Q: What surface does this minibinder cover on its target, Dnd system-associated protein 4?

Target: MAETGRIRVARDKAELVKSLTSADGGTGPFQTFADVIVFAAALGVKYKKRVPLGEISKREPSPIPQEQFIVRGYDTVINLLGLIETEDIGILSFQDGNNNEKRNHIFEEYANGGLEVLEVEIRGAIDYSDRILLFINSERFKDDFEGEDYDLRRFRP

Starting binder: MLEKLLEELREFLADIVIDKAAAVILINKSGSNSEKIKKIIRKYGKKELIDLLDSVIKALEENK

Folding the sequences together gives this model.
Amino acid sequence: MAETGRIRVARDKAELVKSLTSADGGTGPFQTFADVIVFAAALGVKYKKRVPLGEISKREPSPIPQEQFIVRGYDTVINLLGLIETEDIGILSFQDGNNNEKRNHIFEEYANGGLEVLEVEIRGAIDYSDRILLFINSERFKDDFEGEDYDLRRFRP
Amino acid sequence: MLEKLLEELREFLADIVIDKAAAVILINKSGSNSEKIKKIIRKYGKKELIDLLDSVIKALEENK
């Protein structure tokens, strides 16, 4: 069975990913590595940056069990990205044991690209949460930022 | 044109995930420990993502 079951992080991005979580009493903006990685993948997509991983982080983070993404509904993101990138509905099939690895590989590389974007955007920031929220907001039209969240953006085409 | 449509759907995918990330950051920043709110946030964008998945599959079937 050719199953990855894990999402890898580039070794040169490991400290960034760790700093973006609130584990160990830190002040990182996200609770989990999965949250960081899926956000990074979306940024990679938005900035059209897909970057090969090179050396893989083995500790903090170690390769993250795919189940951590599935329980948060991020598996649909991984599936969508694989589908759009390959233009092949067959990428979703469980018949070929390599499909899961192919989808995960695309996702990992977009995440790595997005981590490059984040590294630049938060460089020197004191409060990563505020900096990232400002960054997200600057990518939107400002008049939509009124309430407790950003769901007003869903009215965009 | 399939290429243009897929690019728009890719952008929409990214926007859904980024909007969800903002909500996750705000809840984490607030210090809230409400499991009900956390469950709501986990489901944020799920319908939109499933609808998007269906749309991509239909676009590929119709153009391949």

A: A largely hydrophobic stretch of helices and loops, edged with charges. Binder helix 1 runs across target Phe30, Phe39, Ala42 and Ile136, while helix 3 covers target Leu80, Leu83 and Ile84. All structures and binding outcomes here are computed, not measured. Each round modifies the best design so far, the parent sequence.

Q: What happens to binding when the binder carries L2V and I18V?

A: Predicted binding deteriorates sharply. Binder Ile18 nestles against target Phe39, Ala42, Leu43 and Ile136; the shorter valine keeps only Phe39 and Ile136. Binder Leu2 merely grazes the target, so lost packing at 18 is the likelier cause.

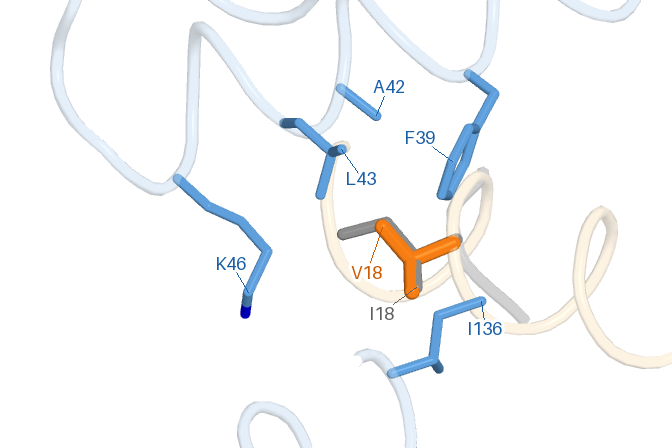
I18V, with the old side chain gray, the new one orange, and target residues including Phe39, Ala42, Leu43 and Ile136 blue. Only one of the repeated predictions is pictured each time, with dashes for its possible hydrogen bonds; the description keeps to bonds found in a majority of the models.

Q: Will E11A and K64D let the binder engage more strongly?

A: No, about as strongly in the prediction. Binder Glu11 gives up its salt bridge to target Lys46, which suggests the bridge is dispensable. Position 64 has no lasting contact either way.

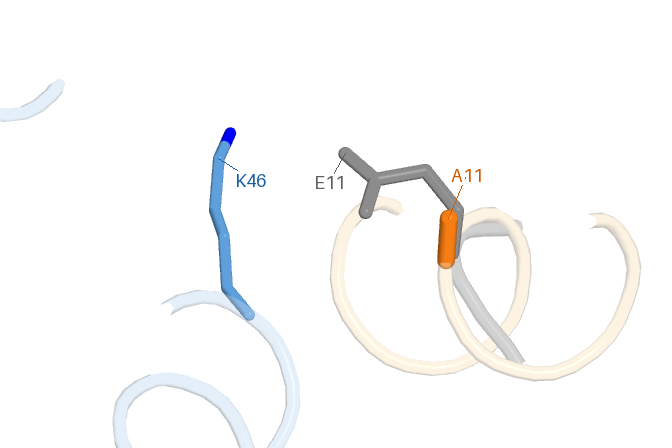
E11A beside target Lys46.

Q: Do R10Y and L60R improve binding?

A: No, predicted binding is much worse. In the parent sequence, Arg10 pairs with target Glu85, and Leu60 rests against target Leu83, Glu87 and Ile89. The variant cannot be placed reliably, so its contacts offer no explanation.

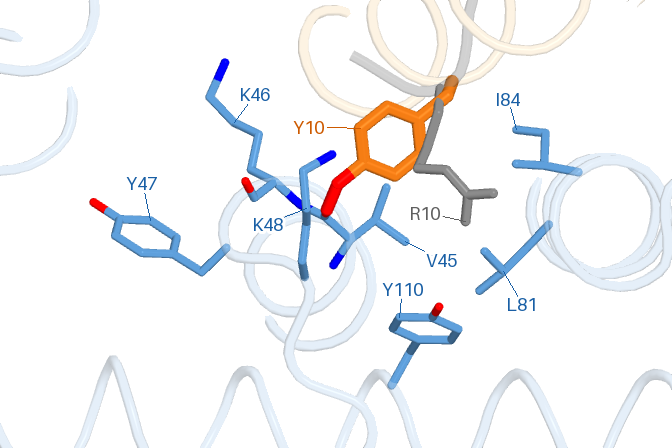
R10Y near target Val45, Ile84 and Tyr110.

Q: What happens with R10H and R42Q?

A: Binding is expected to fall steeply. Binder His10 still touches target Val45 and Ile84 but lacks arginine's salt bridge to Glu85 and hydrogen bond to Tyr110. Binder position 42 loses a faint contact with target Val71 and Arg72. Neither replacement can be blamed alone.

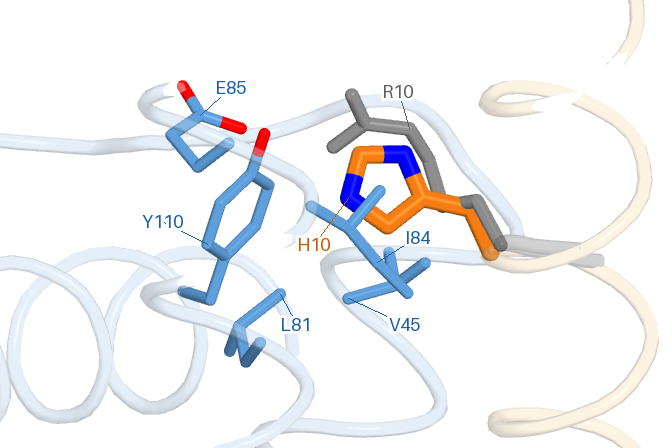
R10H near target Val45, Ile84, Glu85 and Tyr110.

Q: Will D19Y and K20I give a stronger hold?

A: No, a far weaker one is predicted. They remove binder Asp19, which pairs with target Arg140, and binder Lys20, which lies against target Tyr74. The missing salt bridge may matter, but the new pose is too uncertain to tell.

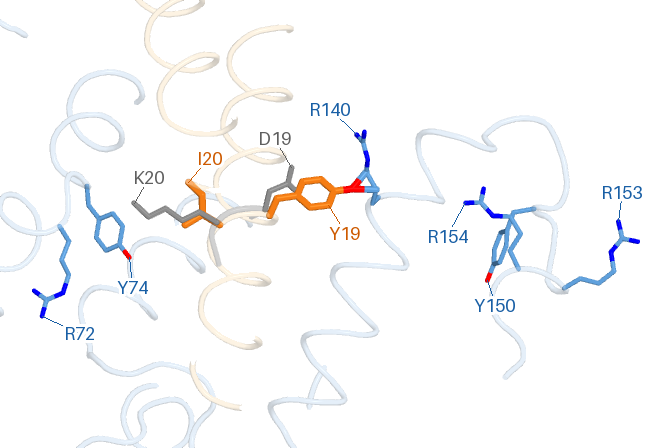
D19Y and K20I near target Tyr74 and Arg140.

Q: Does I18V with N28D improve binding?

A: No, modelled binding is much worse, with no dependable pose. Binder Asn28 normally hydrogen-bonds to the backbone of target Gly28 and Pro29. Aspartate's side chain cannot donate such bonds, which might compound the shortening at binder position 18.

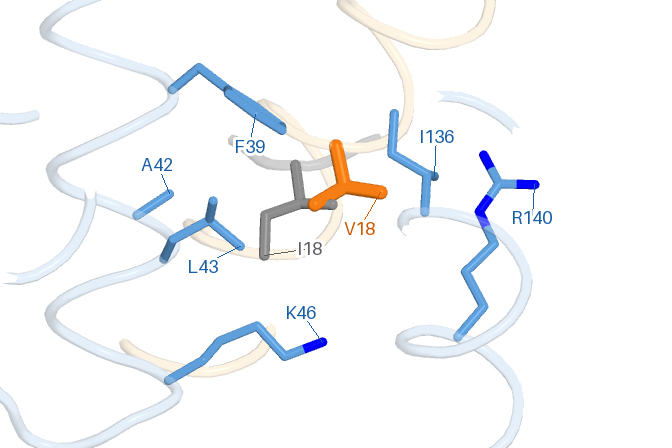
I18V near target Phe39, Ala42, Leu43 and Ile136.

Q: How does binding respond to R10L and K20G?

A: It is predicted to stay level. Binder Leu10 keeps the packing against target Val45 and Ile84 without arginine's polar bonds, and binder Gly20 no longer reaches target Tyr74. Those polar bonds therefore look optional, and their loss alone seems not to explain the histidine round.

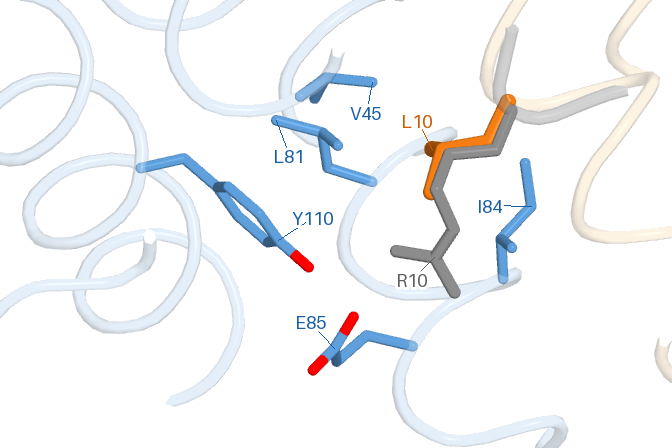
R10L near target Val45, Ile84, Glu85 and Tyr110.

Q: Will L6T and V24F make the binder engage more strongly?

A: No, less strongly, by prediction. Binder Thr6 adds contact with target Ile84 and a hydrogen bond to Glu87. Binder Phe24, however, loses valine's light touch on target Pro29, Phe30 and Asp35, perhaps because the ring fits poorly there.

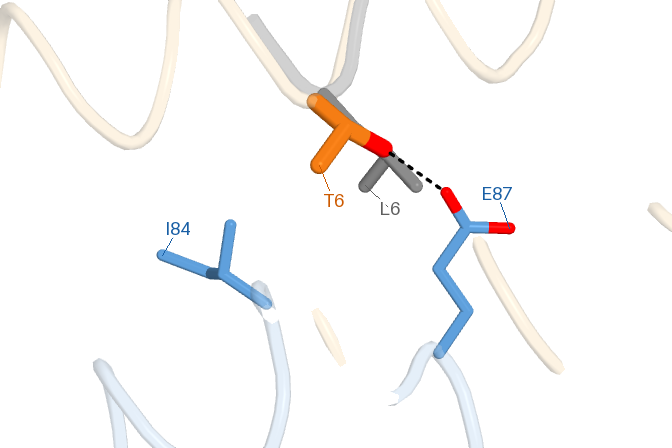
L6T beside target Ile84 and Glu87.

Q: Do E11W and V56Y improve binding?

A: No, computed binding is far worse, and no trustworthy pose emerges. Binder Val56 sits against target Leu83 and Ile84. Since the binder tolerates losing its Glu11 salt bridge, added bulk at either position is the more plausible problem.

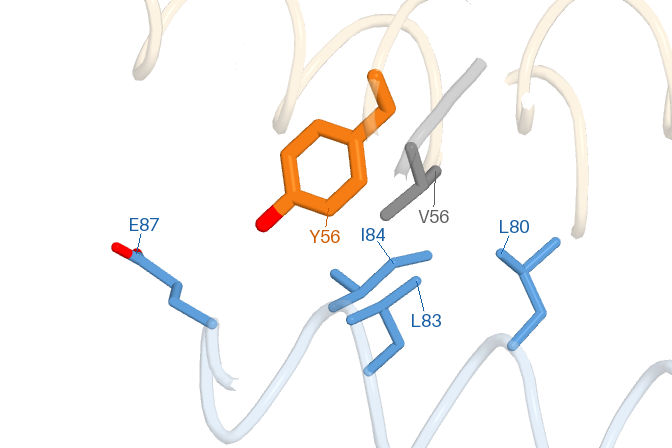
V56Y near target Leu80, Leu83 and Ile84.

Q: What happens when the binder carries L2Y and L60Y?

A: Predicted binding drops greatly. Both tyrosines touch target Glu87, and binder Tyr60 hydrogen-bonds to its backbone, but leucine's contact with target Leu83 disappears. New contacts at a polar edge may not repay lost hydrophobic packing.

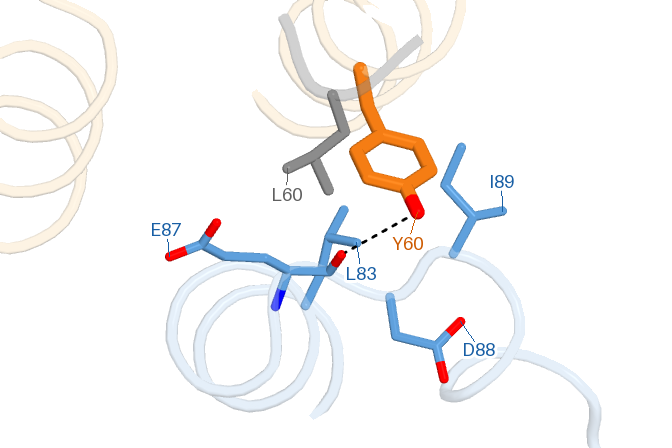
L60Y near target Leu83, Glu87, Asp88 and Ile89.

Q: Will N28H and K29Q strengthen the interaction?

A: No, it is expected to weaken severely. Neutral glutamine cannot reproduce binder Lys29's salt bridges to target Asp127 and Asp130, and histidine may not mimic binder Asn28's bonds to the target loop. Without a reliable pose, both remain inferences.

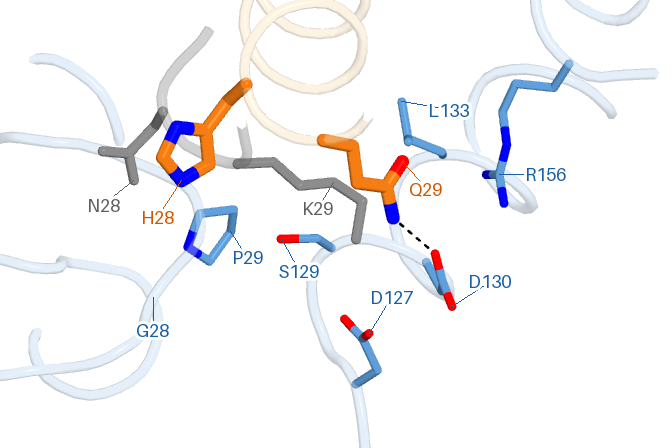
N28H and K29Q near target Gly28, Pro29, Asp127 and Asp130.

Q: Do L5I and F12D improve binding?

A: Yes, predicted binding improves, and this becomes the parent sequence. Neither position contacts the target steadily, before or after. Binder Ala14 gains contact with target Lys46, but the contacts explain little. Exchanging a hydrophobic ring outside the interface for a charge might suit the binder itself.

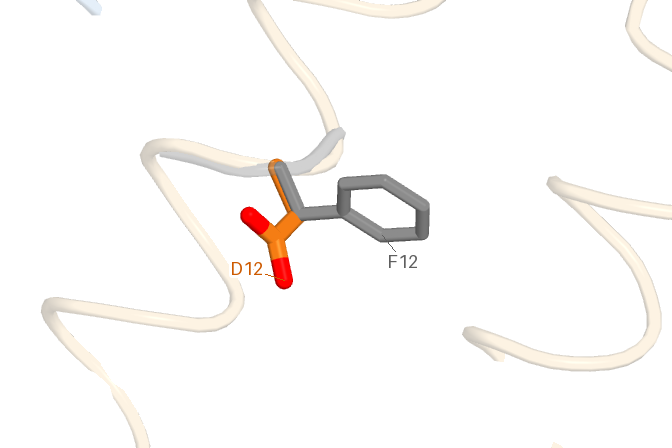
F12D, with no target residue close enough to draw.

Q: What do N28K and V56Y do to the new parent sequence?

A: Modelled binding deteriorates sharply. Binder Lys28 hydrogen-bonds to target Ser22 instead of the Gly28 and Pro29 backbone. Binder Tyr56 keeps target Leu83 and Ile84 but loses Leu80, which valine reaches in this parent sequence. Either loss could contribute.

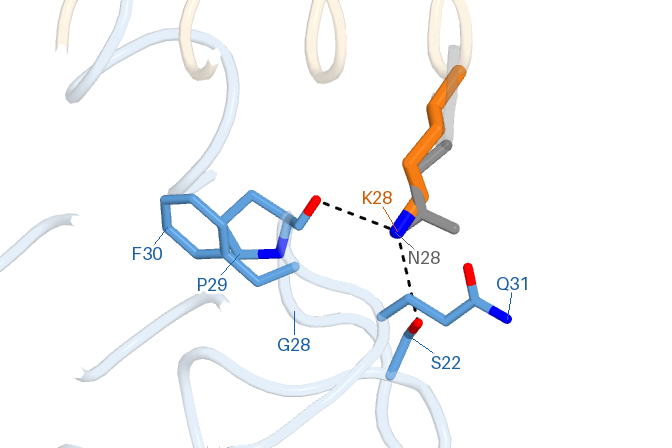
N28K near target Ser22, Gly28, Pro29 and Gln31.

Q: Will L49K and I57V let it engage more strongly?

A: No, far less strongly in the prediction. Binder Leu49 covers target Val77 and Leu80; lysine leaves them for Thr76 and the Gly73 backbone. Binder position 57 only skims the target either way, so uncovering that hydrophobic patch is the likelier cause.

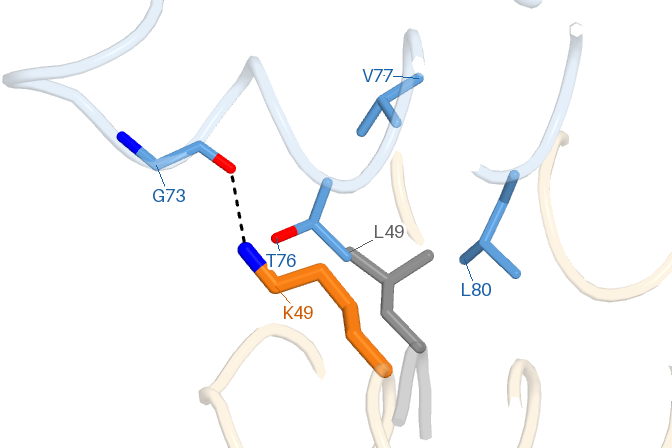
L49K near target Gly73, Thr76, Val77 and Leu80.

Q: Do V17L and I18V improve binding?

A: No, the predicted effect is roughly neutral. Binder Leu17 retains target Val38, Ala42 and Val77, while binder Val18 keeps only target Ile136. Shortening position 18 is thus not always costly. The larger neighbor may compensate, though the parent sequence also differs from earlier I18V rounds.

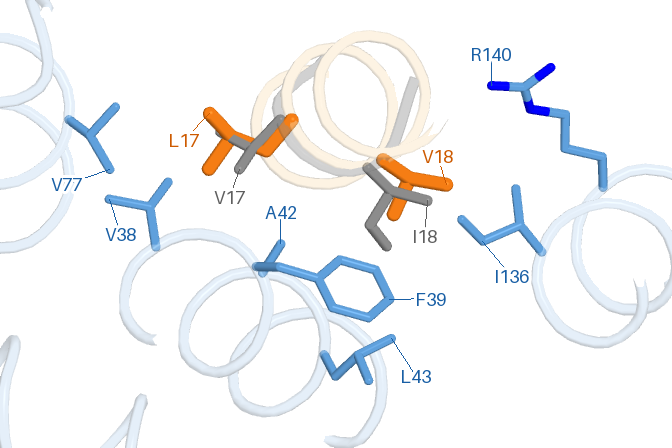
V17L and I18V near target Val38, Phe39, Ala42, Val77 and Ile136.

Q: What happens with N28L and V56L?

A: Binding is expected to suffer greatly. Binder Leu28 still touches target Gln31, but its side chain cannot hydrogen-bond to the loop. Binder Leu56, like tyrosine, loses target Leu80, so a larger side chain does not guarantee more packing.

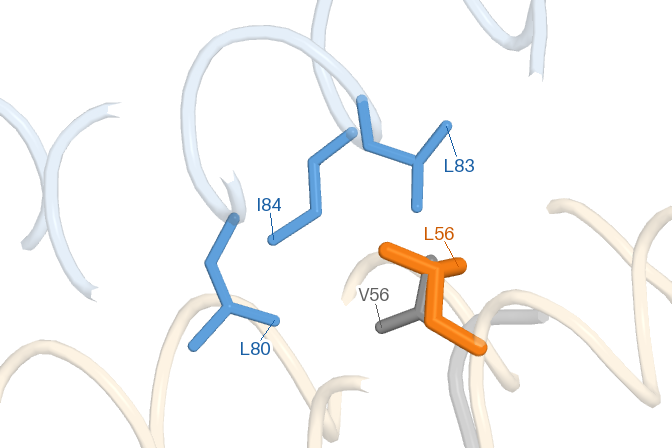
V56L near target Leu80, Leu83 and Ile84.

Q: Will V24I and L60V tighten the hold?

A: No, the computed hold is about the same. Binder position 24 stays against target Phe30, and binder Val60 keeps target Glu87 and Ile89 while releasing Leu83. Losing Leu83 alone therefore seems insufficient to explain the earlier L60Y round.

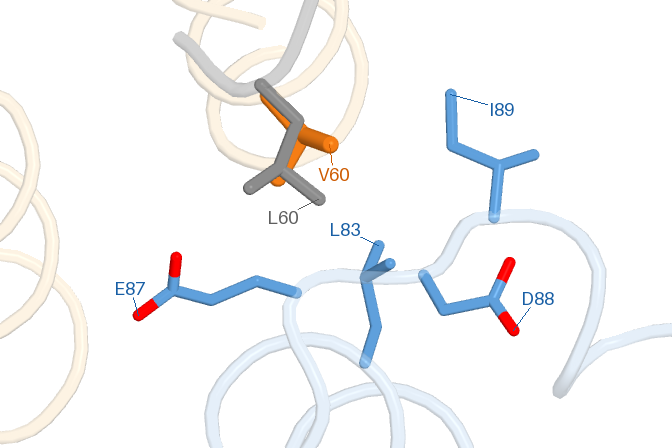
L60V near target Leu83, Glu87 and Ile89.

Q: Do L6K and N28L improve binding?

A: No, they make predicted binding worse. Binder Lys6 gains a salt bridge to target Glu87 and contact with Ile84. Binder Leu28 again forfeits the backbone hydrogen bonds, which may outweigh those gains.

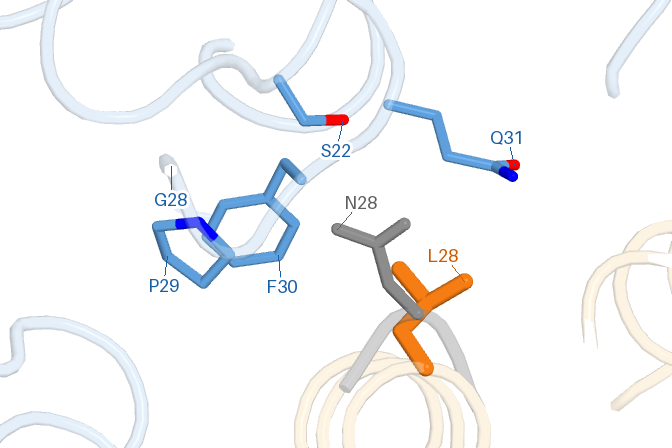
N28L near target Gly28, Pro29 and Gln31.

Q: What happens when the binder carries L6K and R10L?

A: Predicted binding improves, and both replacements are kept. Where binder Leu6 simply touches target Glu87, lysine forms a salt bridge with it, lies against Ile84 and hydrogen-bonds to the Glu85 backbone. Binder Leu10 preserves contact with target Val45 and Ile84. Lysine may take over arginine's job at this acidic edge, though neither replacement appears alone.

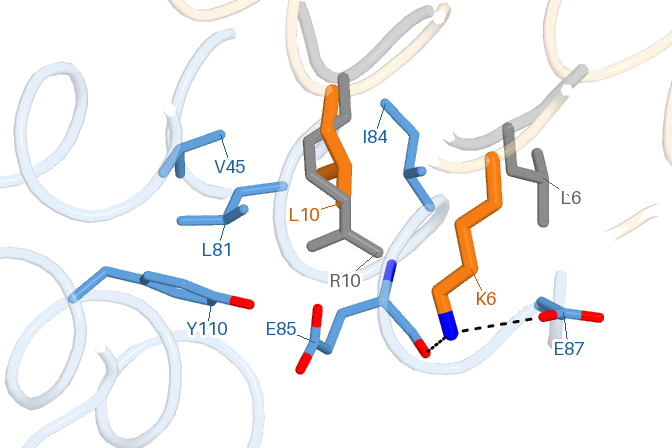
L6K and R10L near target Val45, Ile84, Glu85 and Glu87.

Q: Which design is best overall?

A: The one carrying L5I, L6K, R10L and F12D. It is predicted to bind better than the start, with a confidently modelled interface.

Final binder: MLEKIKEELLEDLADIVIDKAAAVILINKSGSNSEKIKKIIRKYGKKELIDLLDSVIKALEENK

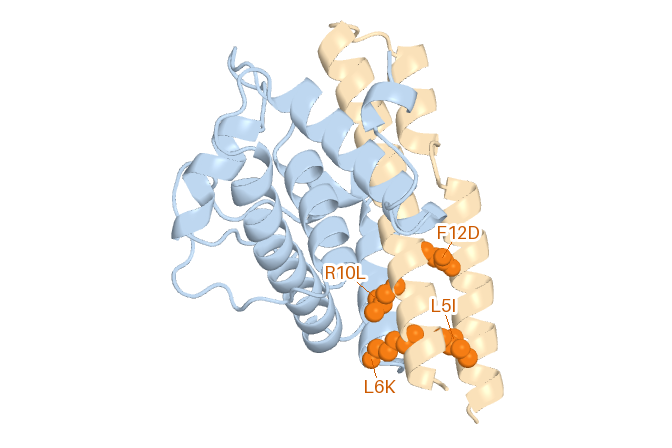
The final complex, with the target pale blue, the binder pale orange and side chains that differ from the start as orange spheres.

Q: What does this target want from a binder?

A: The predictions favor an aliphatic core with polar partners at its ends, though paired replacements leave individual roles tentative. Binder Leu13, Val17, Ile18 and Ile25 supply helix 1's packing, while Leu49 and a compact Val56 meet the target helix around Leu80. At one end, binder Asn28 bonds to the target's loop backbone and binder Lys29 meets target Asp130. At the other, the favored binder pairing is lysine at 6, facing target Glu87, with leucine at 10.

They argue against replacing binder Asn28, putting lysine at 49, enlarging 56, placing rings at 10, or using arginine or tyrosine at 60. Shortening 18 and replacing Asp19 look risky, whereas alanine at 11, glycine at 20, isoleucine at 24 and valine at 60 appear tolerated.